# Design review: a minibinder on the helical face of a plant cullin domain

The surface at issue is a helical face with two characters. Its middle is greasy, lined with leucine, isoleucine and valine, while its edges carry lysine, arginine, histidine and a few acidic residues. It belongs to a cullin N-terminal domain-containing protein from asterids, a group of flowering plants. Cullins are best known as scaffolds of ubiquitin ligases. The binder is an 85-residue minibinder.

All structures and outcomes here are computer predictions judged at the modelled interface; none has been measured.

Target sequence: MAGAAAMNNKMSFNEAWPILQEEAINKLIHNLEVLEGSQLNNQCFTSDDYMRLYTVVYNVCYPNNMSPDVEKLYEQYKRTFEDYISSKVLPSLRGKENEDLLEKLLRRWNNHKTMTRWLSRFFNYLSRCFIPLRKLPSLQETSHLTFRNLVHGEIKDHIIGAIISLVSS

Starting design: RRSARSSFSPSEFDELAELIDKLADASWDDDDDDDFDSDSDSESEELFRQVIDFVMGRFPSSDDGGDPAAARMLTEALRFLKGDD

In silico complex, binder last:
């Protein structure tokens, strides 16, 4: 009885991911790059959009929260940030120094926090079982660590130098 | 007369750079080794306070004060390195 209803709503990762990529991720990235995030809080996602996108994640995860498809969702959530940072954020920071670097870095970091706030809400069903049982970082931690790891790995010394330069002036 | 700390000494510069480097590394790399999990933020918080005191307390402008935008930028950059939101 419940199994038949669950099968009717069940989605595979391969069915769900194109929806999440286009309707959540690409939309967020567009607003962050073109509209500087100013429209994200008001008009970008309605409550109906939120519930629909959350339900897509739920339909991949329920009832087997430990399936390979759920693991792929988490991995692709992390990969989304890796790809965005590597392809957009880091290139925009390269070649900047001192105050210009710090200003751009902090703007990119604030936009990244906004992106995380929305994506973690859409993916939040992962926090119910999969993340705690696998002892993984939270959705927020995963995103914020990814940003810091990639940025530190490439420009840490430039960031420290920029701070010292600003203190010295 | 003039600001007493218009420039860093070589040892102060090395100390500041080392503190900032430690701050950048402390929040992420060794969560499961020891103290970071038990008192989770105590070492990172102490490093942050040391760096802020070093930076903000040592370089007040004499007359015009510090640039408020620069001070905010420094604080936010240090907070980013520390791992705070």
């Amino acid at each position: 009885m419940a199994g038949a209803a669950a099968m009717n709503n069940k989605m595979s990762f391969n069915e769900a991911w194109p929806i999440l990529q286009e309707e959540a991720i690409n939309k967020l990235i567009h607003n962050l790059e073109v509209l500087e995030g100013s429209q994200l809080n008001n008009q970008c996602f309605t409550s109906d959009d939120y519930m629909r996108l959350y339900t897509v994640v739920y339909n991949v995860c329920y009832p087997n929260n430990m399936s390979p498809d759920v693991e792929k969702l988490y991995e692709q959530y992390k990969r989304t940030f890796e790809d965005y940072i590597s392809s957009k954020v880091l290139p925009s920071l390269r070649g900047k120094e001192n105050e210009d670097l710090l200003e751009k870095l902090l703007r990119r970091w604030n936009n990244h926090k906004t992106m995380t706030r929305w994506l973690s809400r859409f993916f939040n069903y992962l926090s119910r079982c999969f993340i705690p049982l696998r002892k993984l970082p939270s959705l927020q931690e995963t995103s914020h660590l990814t940003f810091r790891n990639l940025v530190h790995g490439e420009i840490k010394d430039h960031i420290i130098g920029a701070i010292i330069s600003l203190v010295s002036s | 007369r003039r600001s007493a700390r218009s420039s860093f000494s070589p040892s102060e510069f090395d100390e500041l750079a080392e503190l900032i480097d430690k701050l950048a590394d402390a929040s992420w790399d060794d969560d499961d080794d020891d103290d970071f999990d038990s008192d989770s933020d105590s070492e990172s918080e102490e490093l942050f306070r040391q760096v802020i005191d070093f930076v903000m307390g040592r370089f007040p402008s004499s007359d015009d004060g510090g640039d408020p935008a620069a001070a905010r930028m420094l604080t936010e950059a240090l907070r980013f390195l520390k791992g705070d939101d």

In the starting model, three binder helices and their loops cover the site. From helix 1, Phe13 and Ala17 rest on the target's Ile164, and Ile20 reaches Ile160 and Ile163. Asp21 and Asp25 form salt bridges with the target's Lys156. Helix 3 supplies much of the rest: Met73 and Leu74 cover greasy surface around Leu102, Leu166 and Val167, and Phe80 sits among Leu105, Trp109, Phe147, Arg148 and Val151. Trp28, in a loop, lies against Leu145, Arg148 and His152, and Asp85, near the end of the chain, hydrogen-bonds to Gln140 and His144.

Each step below tests one or more substitutions on the parent, meaning the best design so far. The starting design is the first parent.

## 1. D21F + L74E + E76Y + D84E

Scoring of D21F + L74E + E76Y + D84E against the target places it far below the parent, which is kept. In the parent, binder Asp21 pairs with target Lys156, Leu74 covers Ile163, Leu166 and Val167, Glu76 rests on Leu106, and the backbone of Asp84 hydrogen-bonds to Arg148. The variant's interface is not predicted with confidence, so its new contacts cannot be read. A likely contributor is charge: D21F removes the partner of a lysine, and L74E puts an acid where the target is greasy. The four substitutions cannot be separated.

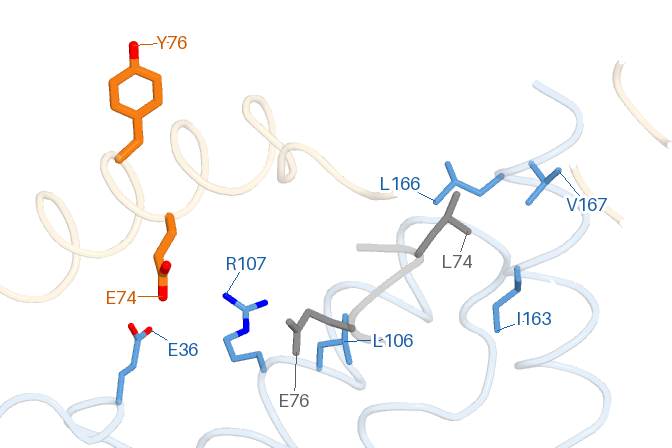
L74E and E76Y, laid onto the parent's pose, with the old side chains gray, the new ones orange and target residues, including Leu106, Ile163, Leu166 and Val167, blue. In every panel, a dashed line is a polar contact in that particular model; the text follows the consensus of the predictions, so the two can differ.

## 2. L74F + A77G + L81F + D85L

For this binder, L74F + A77G + L81F + D85L is predicted to hinder binding severely, and the parent stands. The parent's Leu74, Ala77 and Leu81 all touch the greasy strip of the target from Ile159 to Val167, while Asp85 hydrogen-bonds to Gln140 and His144. No trustworthy placement emerges for the replacements. One plausible reason is that leucine at 85 cannot make the hydrogen bonds that aspartate makes with this polar edge. How much each of the other three contributes is unknown.

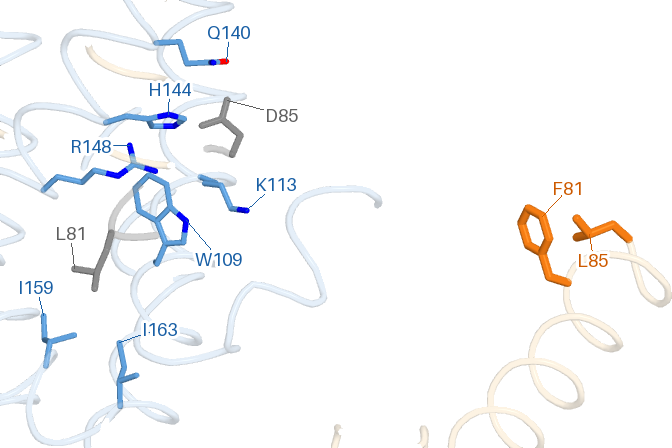
L81F and D85L, laid onto the parent's pose, near target residues Trp109, Lys113, Gln140, His144, Arg148, Ile159 and Ile163.

## 3. R2F + G83M

Computed for R2F + G83M: weaker binding to the target, by a plain margin, so neither substitution is carried forward. Arg2 has no steady contact with the target in the parent. Gly83, in the loop after helix 3, hydrogen-bonds to target Arg148 through its backbone. The model leaves both new side chains uncertain. Methionine is far bulkier than glycine and may disturb that close approach, but the pair was tested together.

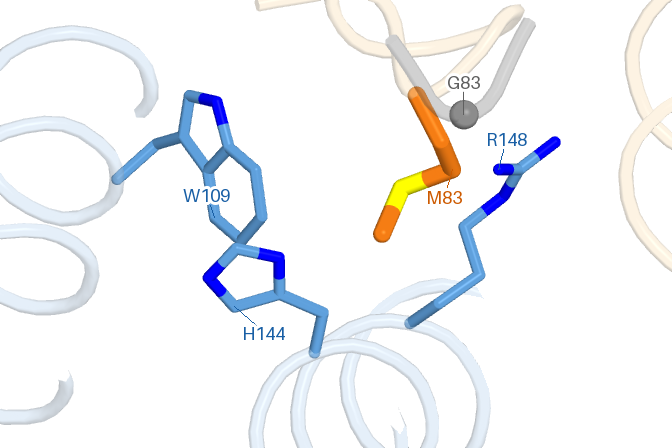
G83M near target residues Trp109, His144 and Arg148.

## 4. I20A + A24H + E76Y + D85E

Scoring of I20A + A24H + E76Y + D85E against the target places it far below the parent, which remains in use. Ile20 covers the target's Ile160 and Ile163, Ala24 grazes His152 and Lys156, Glu76 rests on Leu106, and Asp85 bonds to Gln140 and His144. None of the four new side chains has a dependable position. The smaller alanine at 20 would be expected to cover less of the two isoleucines, though the other three changes may matter as much.

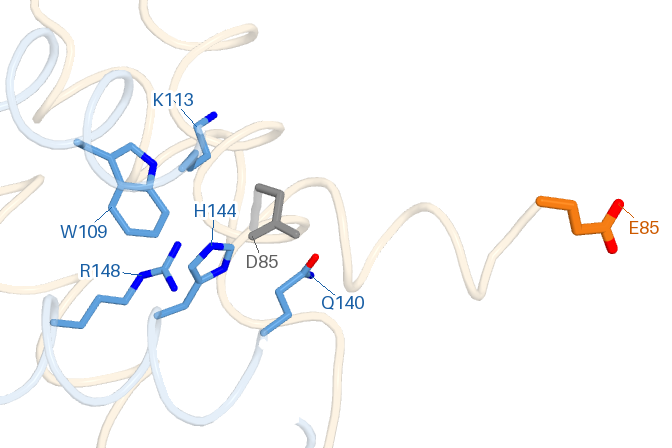
D85E, laid onto the parent's pose, near target residues Trp109, Lys113, Gln140, His144 and Arg148.

## 5. I20L + W28A

For this binder, I20L + W28A is predicted to hinder binding, clearly though not drastically, and the parent is unchanged. Leu20 still finds greasy company, now Ile163 and Ile164 in place of Ile160 and Ile163. Position 28 changes more: the tryptophan lies against Leu145, Arg148 and His152, whereas alanine keeps only His152. Leu81 picks up Ile163. The loss of a large aromatic surface at 28 is the likelier cause, although the pair does not prove it.

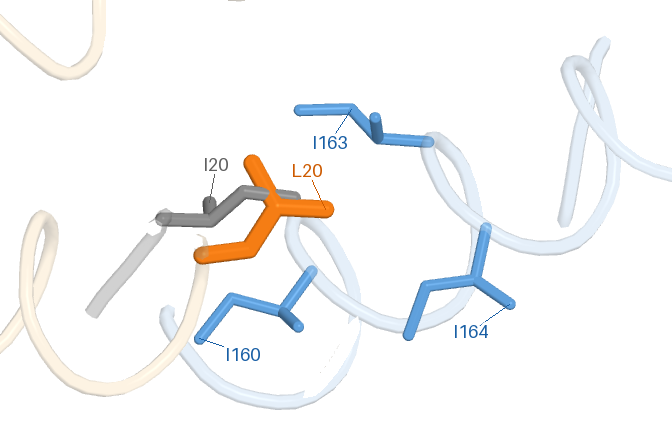
I20L near target residues Ile160, Ile163 and Ile164.

## 6. W28Q + D30H

Computed for W28Q + D30H: essentially unaltered binding to the target, so the parent is retained. Trp28 gives up its packing on Leu145, Arg148 and His152, and the glutamine in its place hydrogen-bonds to His152. Residue 30 has no steady contact with the target either before or after. A polar bond may be making up for the lost aromatic surface.

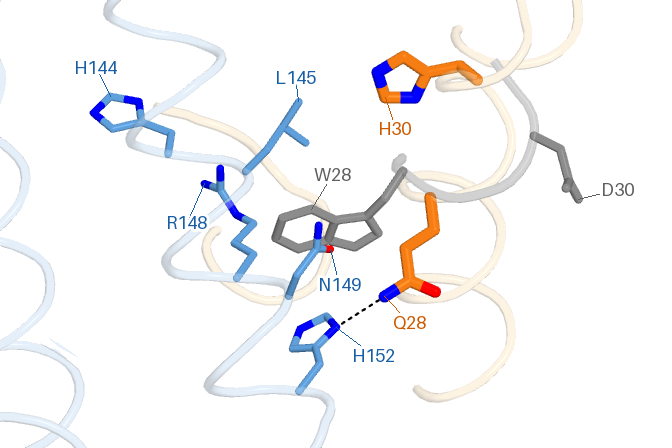
W28Q and D30H near target residues His144, Leu145, Arg148, Asn149 and His152.

## 7. M73D + L81M

Scoring of M73D + L81M against the target places it far below the parent, and neither substitution is kept. Met73 sits on helix 3 against the target's Glu99, Leu102, Glu103 and Leu166, while Leu81 touches Ile159. The variant's contacts are not reliably modelled. Aspartate at 73 would bring a negative charge towards two glutamates and two leucines, a poor match on both counts. L81M may also contribute.

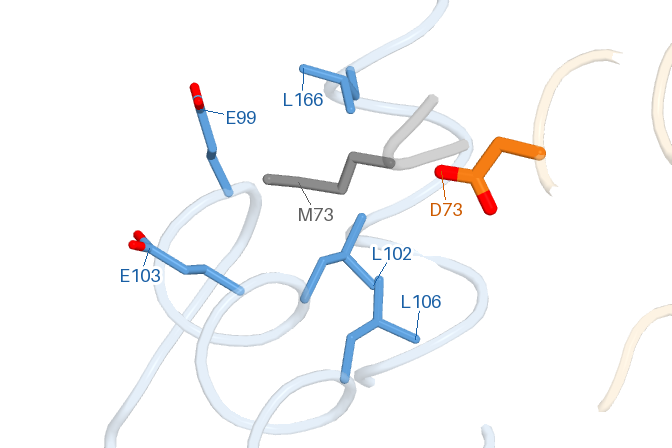
M73D, laid onto the parent's pose, near target residues Glu99, Leu102, Glu103, Leu106 and Leu166.

## 8. F13Y + A77V

For this binder, F13Y + A77V is predicted to be binding-neutral, and the parent carries on. Tyr13 stays on Ile164, as phenylalanine did. Val77 keeps Ile163 and adds Leu102 and Leu106, as a larger greasy side chain might. Elsewhere, Val55 loses Val167, Leu74 loses Leu166 and Phe80 loses Val151. These gains and losses may offset one another.

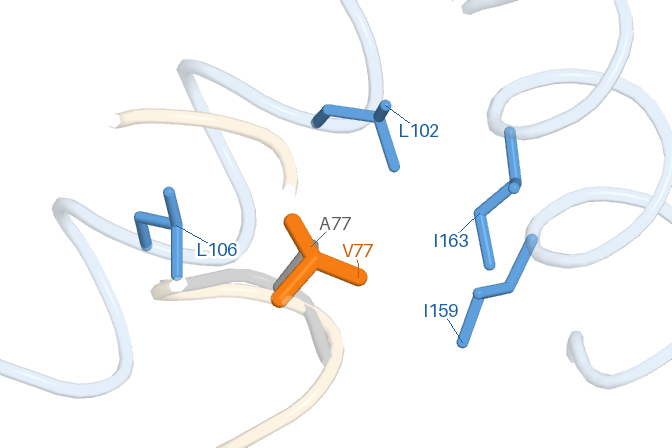
A77V near target residues Leu102, Leu106, Ile159 and Ile163.

## 9. R2F + F54M + M73L + F80Y

Computed for R2F + F54M + M73L + F80Y: tighter binding to the target, by a plain margin. All four substitutions are carried forward in a new parent. Residues 2 and 54 have no steady target contact before or after, and Leu73 keeps the same four neighbors as methionine. Position 80 changes most. Tyr80 still packs on Leu105, Trp109 and Phe147, gains Leu106 and His152, and hydrogen-bonds to His152, while contact with Arg148 and Val151 is lost. The tyrosine's added polar group, on a ring that still suits greasy surroundings, is a reasonable explanation, but the set does not isolate it.

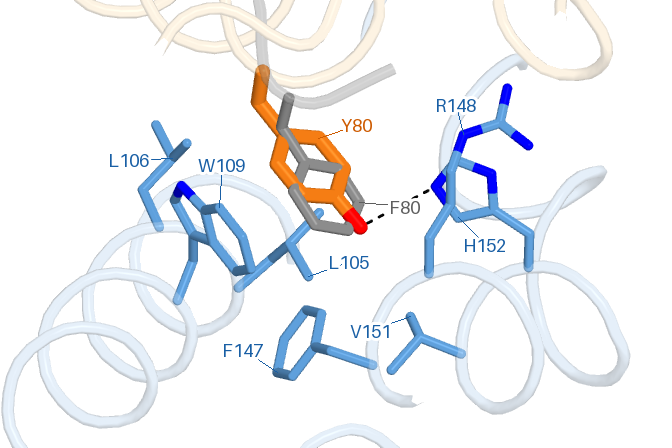
F80Y near target residues Leu105, Leu106, Trp109, Phe147, Arg148, Val151 and His152.

## 10. F13L + L16Y + W28E + L78V

Scoring of F13L + L16Y + W28E + L78V against the target places it far below the new parent, which is kept. Leu13 holds Ile164 but loses Ser168. Tyr16 only grazes Ile164, where leucine also covered Val167. Glu28 bonds to His152 but gives up Trp109, Leu145 and Arg148, and Val78 no longer holds Ile163. The shared theme is lost greasy coverage, which probably outweighs the one new polar bond.

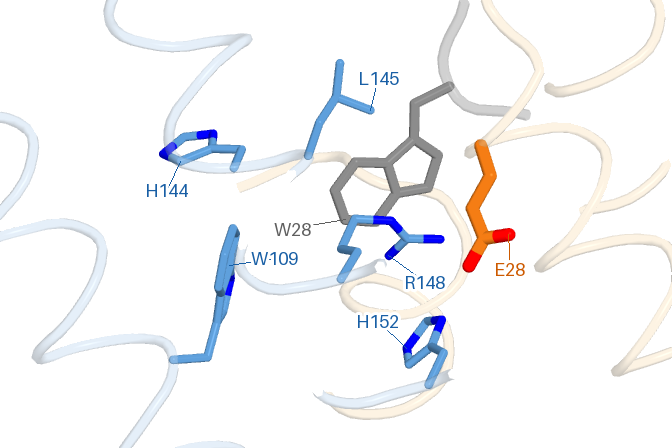
W28E near target residues Trp109, His144, Leu145, Arg148 and His152.

## 11. F13W + L73V + A77G + L78R

For this binder, F13W + L73V + A77G + L78R is predicted to hinder binding severely, leaving the parent in place. In that parent, Phe13 covers Ile164 and Ser168, Leu73 spans Glu99, Leu102, Glu103 and Leu166, and Ala77 and Leu78 both meet Ile163. The new arrangement is too uncertain to interpret. A charged arginine at 78 seems ill-suited to an isoleucine, and the trimmed side chains at 73 and 77 offer less greasy surface. The shares cannot be divided.

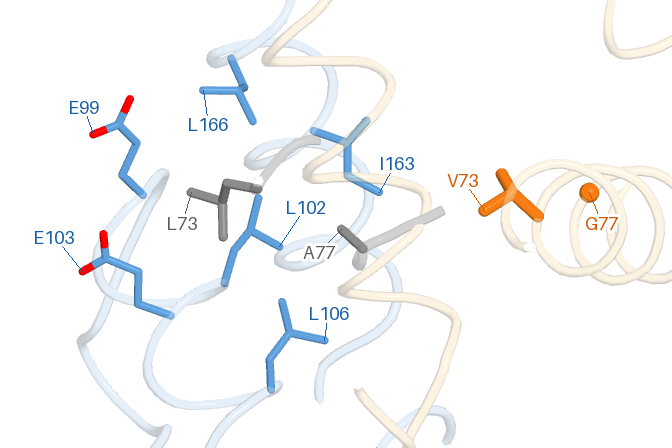
L73V and A77G, laid onto the parent's pose, near target residues Glu99, Leu102, Glu103, Leu106, Ile163 and Leu166.

## 12. F2L + A17I + L74A + D85N

Computed for F2L + A17I + L74A + D85N: about the same binding to the target, so the parent does not change. Residue 2 stays clear of the target. Ile17 packs more firmly on Ile164, whereas Ala74 keeps Leu166 but loses Val167, and Leu16 loses Val167 too. Asn85 retains the aspartate's light contacts with Lys113, Gln140 and His144. Greasy surface gained at 17 may balance that lost at 74.

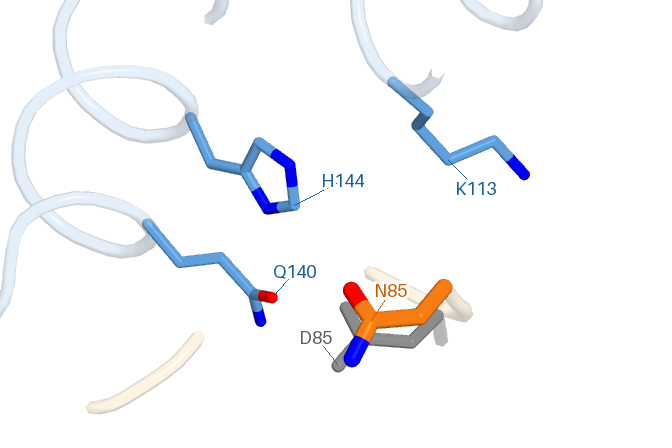
D85N near target residues Lys113, Gln140 and His144.

## 13. I20L + A77V

Scoring of I20L + A77V against the target places it above the parent, by a plain margin, and both substitutions join the new parent. Leu20 keeps Ile160 and Ile163. Val77 holds Leu102 and Ile163 and adds Leu106. There are costs: Leu16 loses Ile164, Leu78 loses Ile163, Tyr80 loses Leu106, and Asp29 now lies near the like-charged Glu141. The extra greasy surface of valine is the most visible gain, though the two substitutions arrive together.

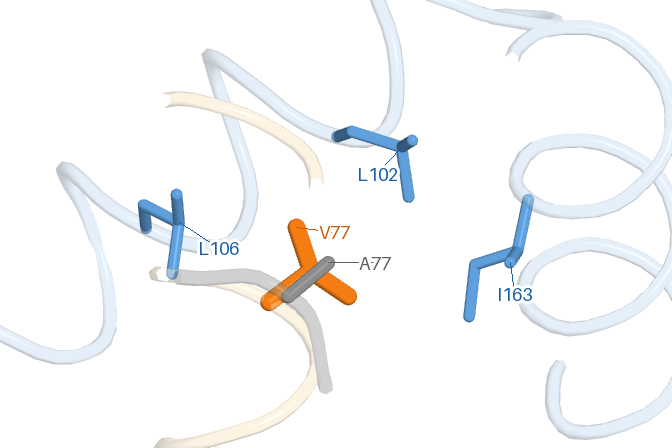
A77V near target residues Leu102, Leu106 and Ile163.

## 14. S27L + L81M

For this binder, S27L + L81M is predicted to hinder binding severely, and the parent is kept. Ser27 grazes Arg148, while Leu27 has no steady contact. Met81 remains a light toucher, trading His152 for Arg148 and keeping Ile163. Some contacts improve, including a salt bridge from Asp85 to Lys113. Against that, the backbone of Ala24 loses its hydrogen bonds to Arg148 and His152, and Asp25 no longer packs on Lys156. Those lost polar contacts may explain part of the drop, but its size is not obvious from the contacts.

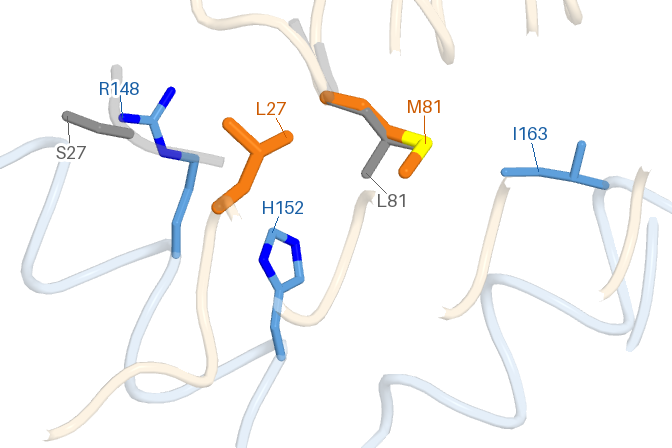
S27L and L81M near target residues Arg148, His152 and Ile163.

## 15. L20I + D21V + S27Q + V77S

Computed for L20I + D21V + S27Q + V77S: much weaker binding to the target, so the parent stays. In it, Leu20 covers Ile160 and Ile163, Asp21 pairs with Lys156, Ser27 grazes Arg148, and Val77 touches Leu102, Leu106 and Ile163. The replacements have no reliable modelled positions. Valine at 21 cannot pair with a lysine, and polar serine at 77 suits greasy neighbors poorly; either could contribute.

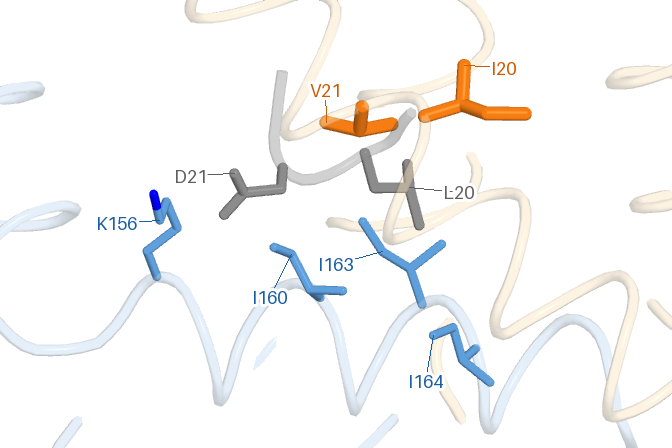
L20I and D21V, laid onto the parent's pose, near target residues Lys156, Ile160, Ile163 and Ile164.

## The overall best design

The best design is the parent from step 13. It carries R2F, I20L, F54M, M73L, A77V and F80Y, and is predicted to bind far better than the starting design.

Final design: RFSARSSFSPSEFDELAELLDKLADASWDDDDDDDFDSDSDSESEELFRQVIDMVMGRFPSSDDGGDPAAARLLTEVLRYLKGDD

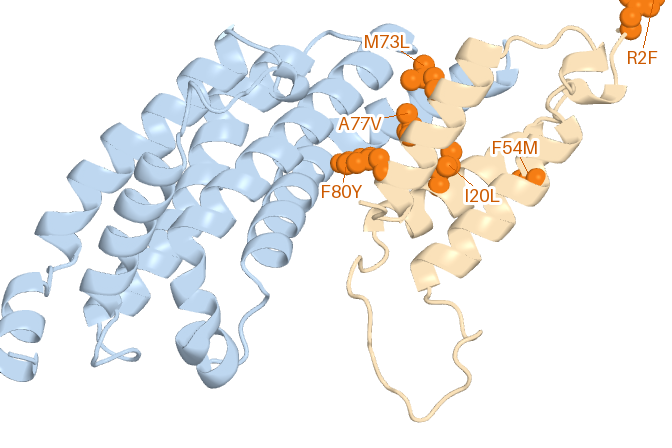
The whole final complex, with the target pale blue, the binder pale orange and the side chains that differ from the start shown as orange spheres.

## What this target wants from a binder

The predictions favor a greasy core on helices 1 and 3. Binder positions 13, 20, 73, 74 and 77 face the target's leucines, isoleucines and valines. Leucine at 73 and valine at 77 both sit in the best design. Aspartate or valine at 73, and glycine or serine at 77, appear only in sets that fall far behind. Position 20 accepts isoleucine or leucine, with no clear preference. Position 13 tolerates tyrosine, and 74 tolerates alanine in one mixed set.

At the edges, polarity matters. Aspartate at 21 suits Lys156, and both sets that remove it fare badly. Tyrosine at 80 combines an aromatic ring with a hydrogen bond to His152. At 28, tryptophan is a sound choice and glutamine a possible one, while alanine and glutamate appear in losing sets. At 85, aspartate or asparagine looks safer than leucine or glutamate.

The predictions advise caution with acids in the greasy core, and with any change at Ser27, Leu78, Leu81 or Gly83, since every set that alters one of these loses ground. Most of these lessons come from grouped substitutions, so testing them singly would be the most informative next move.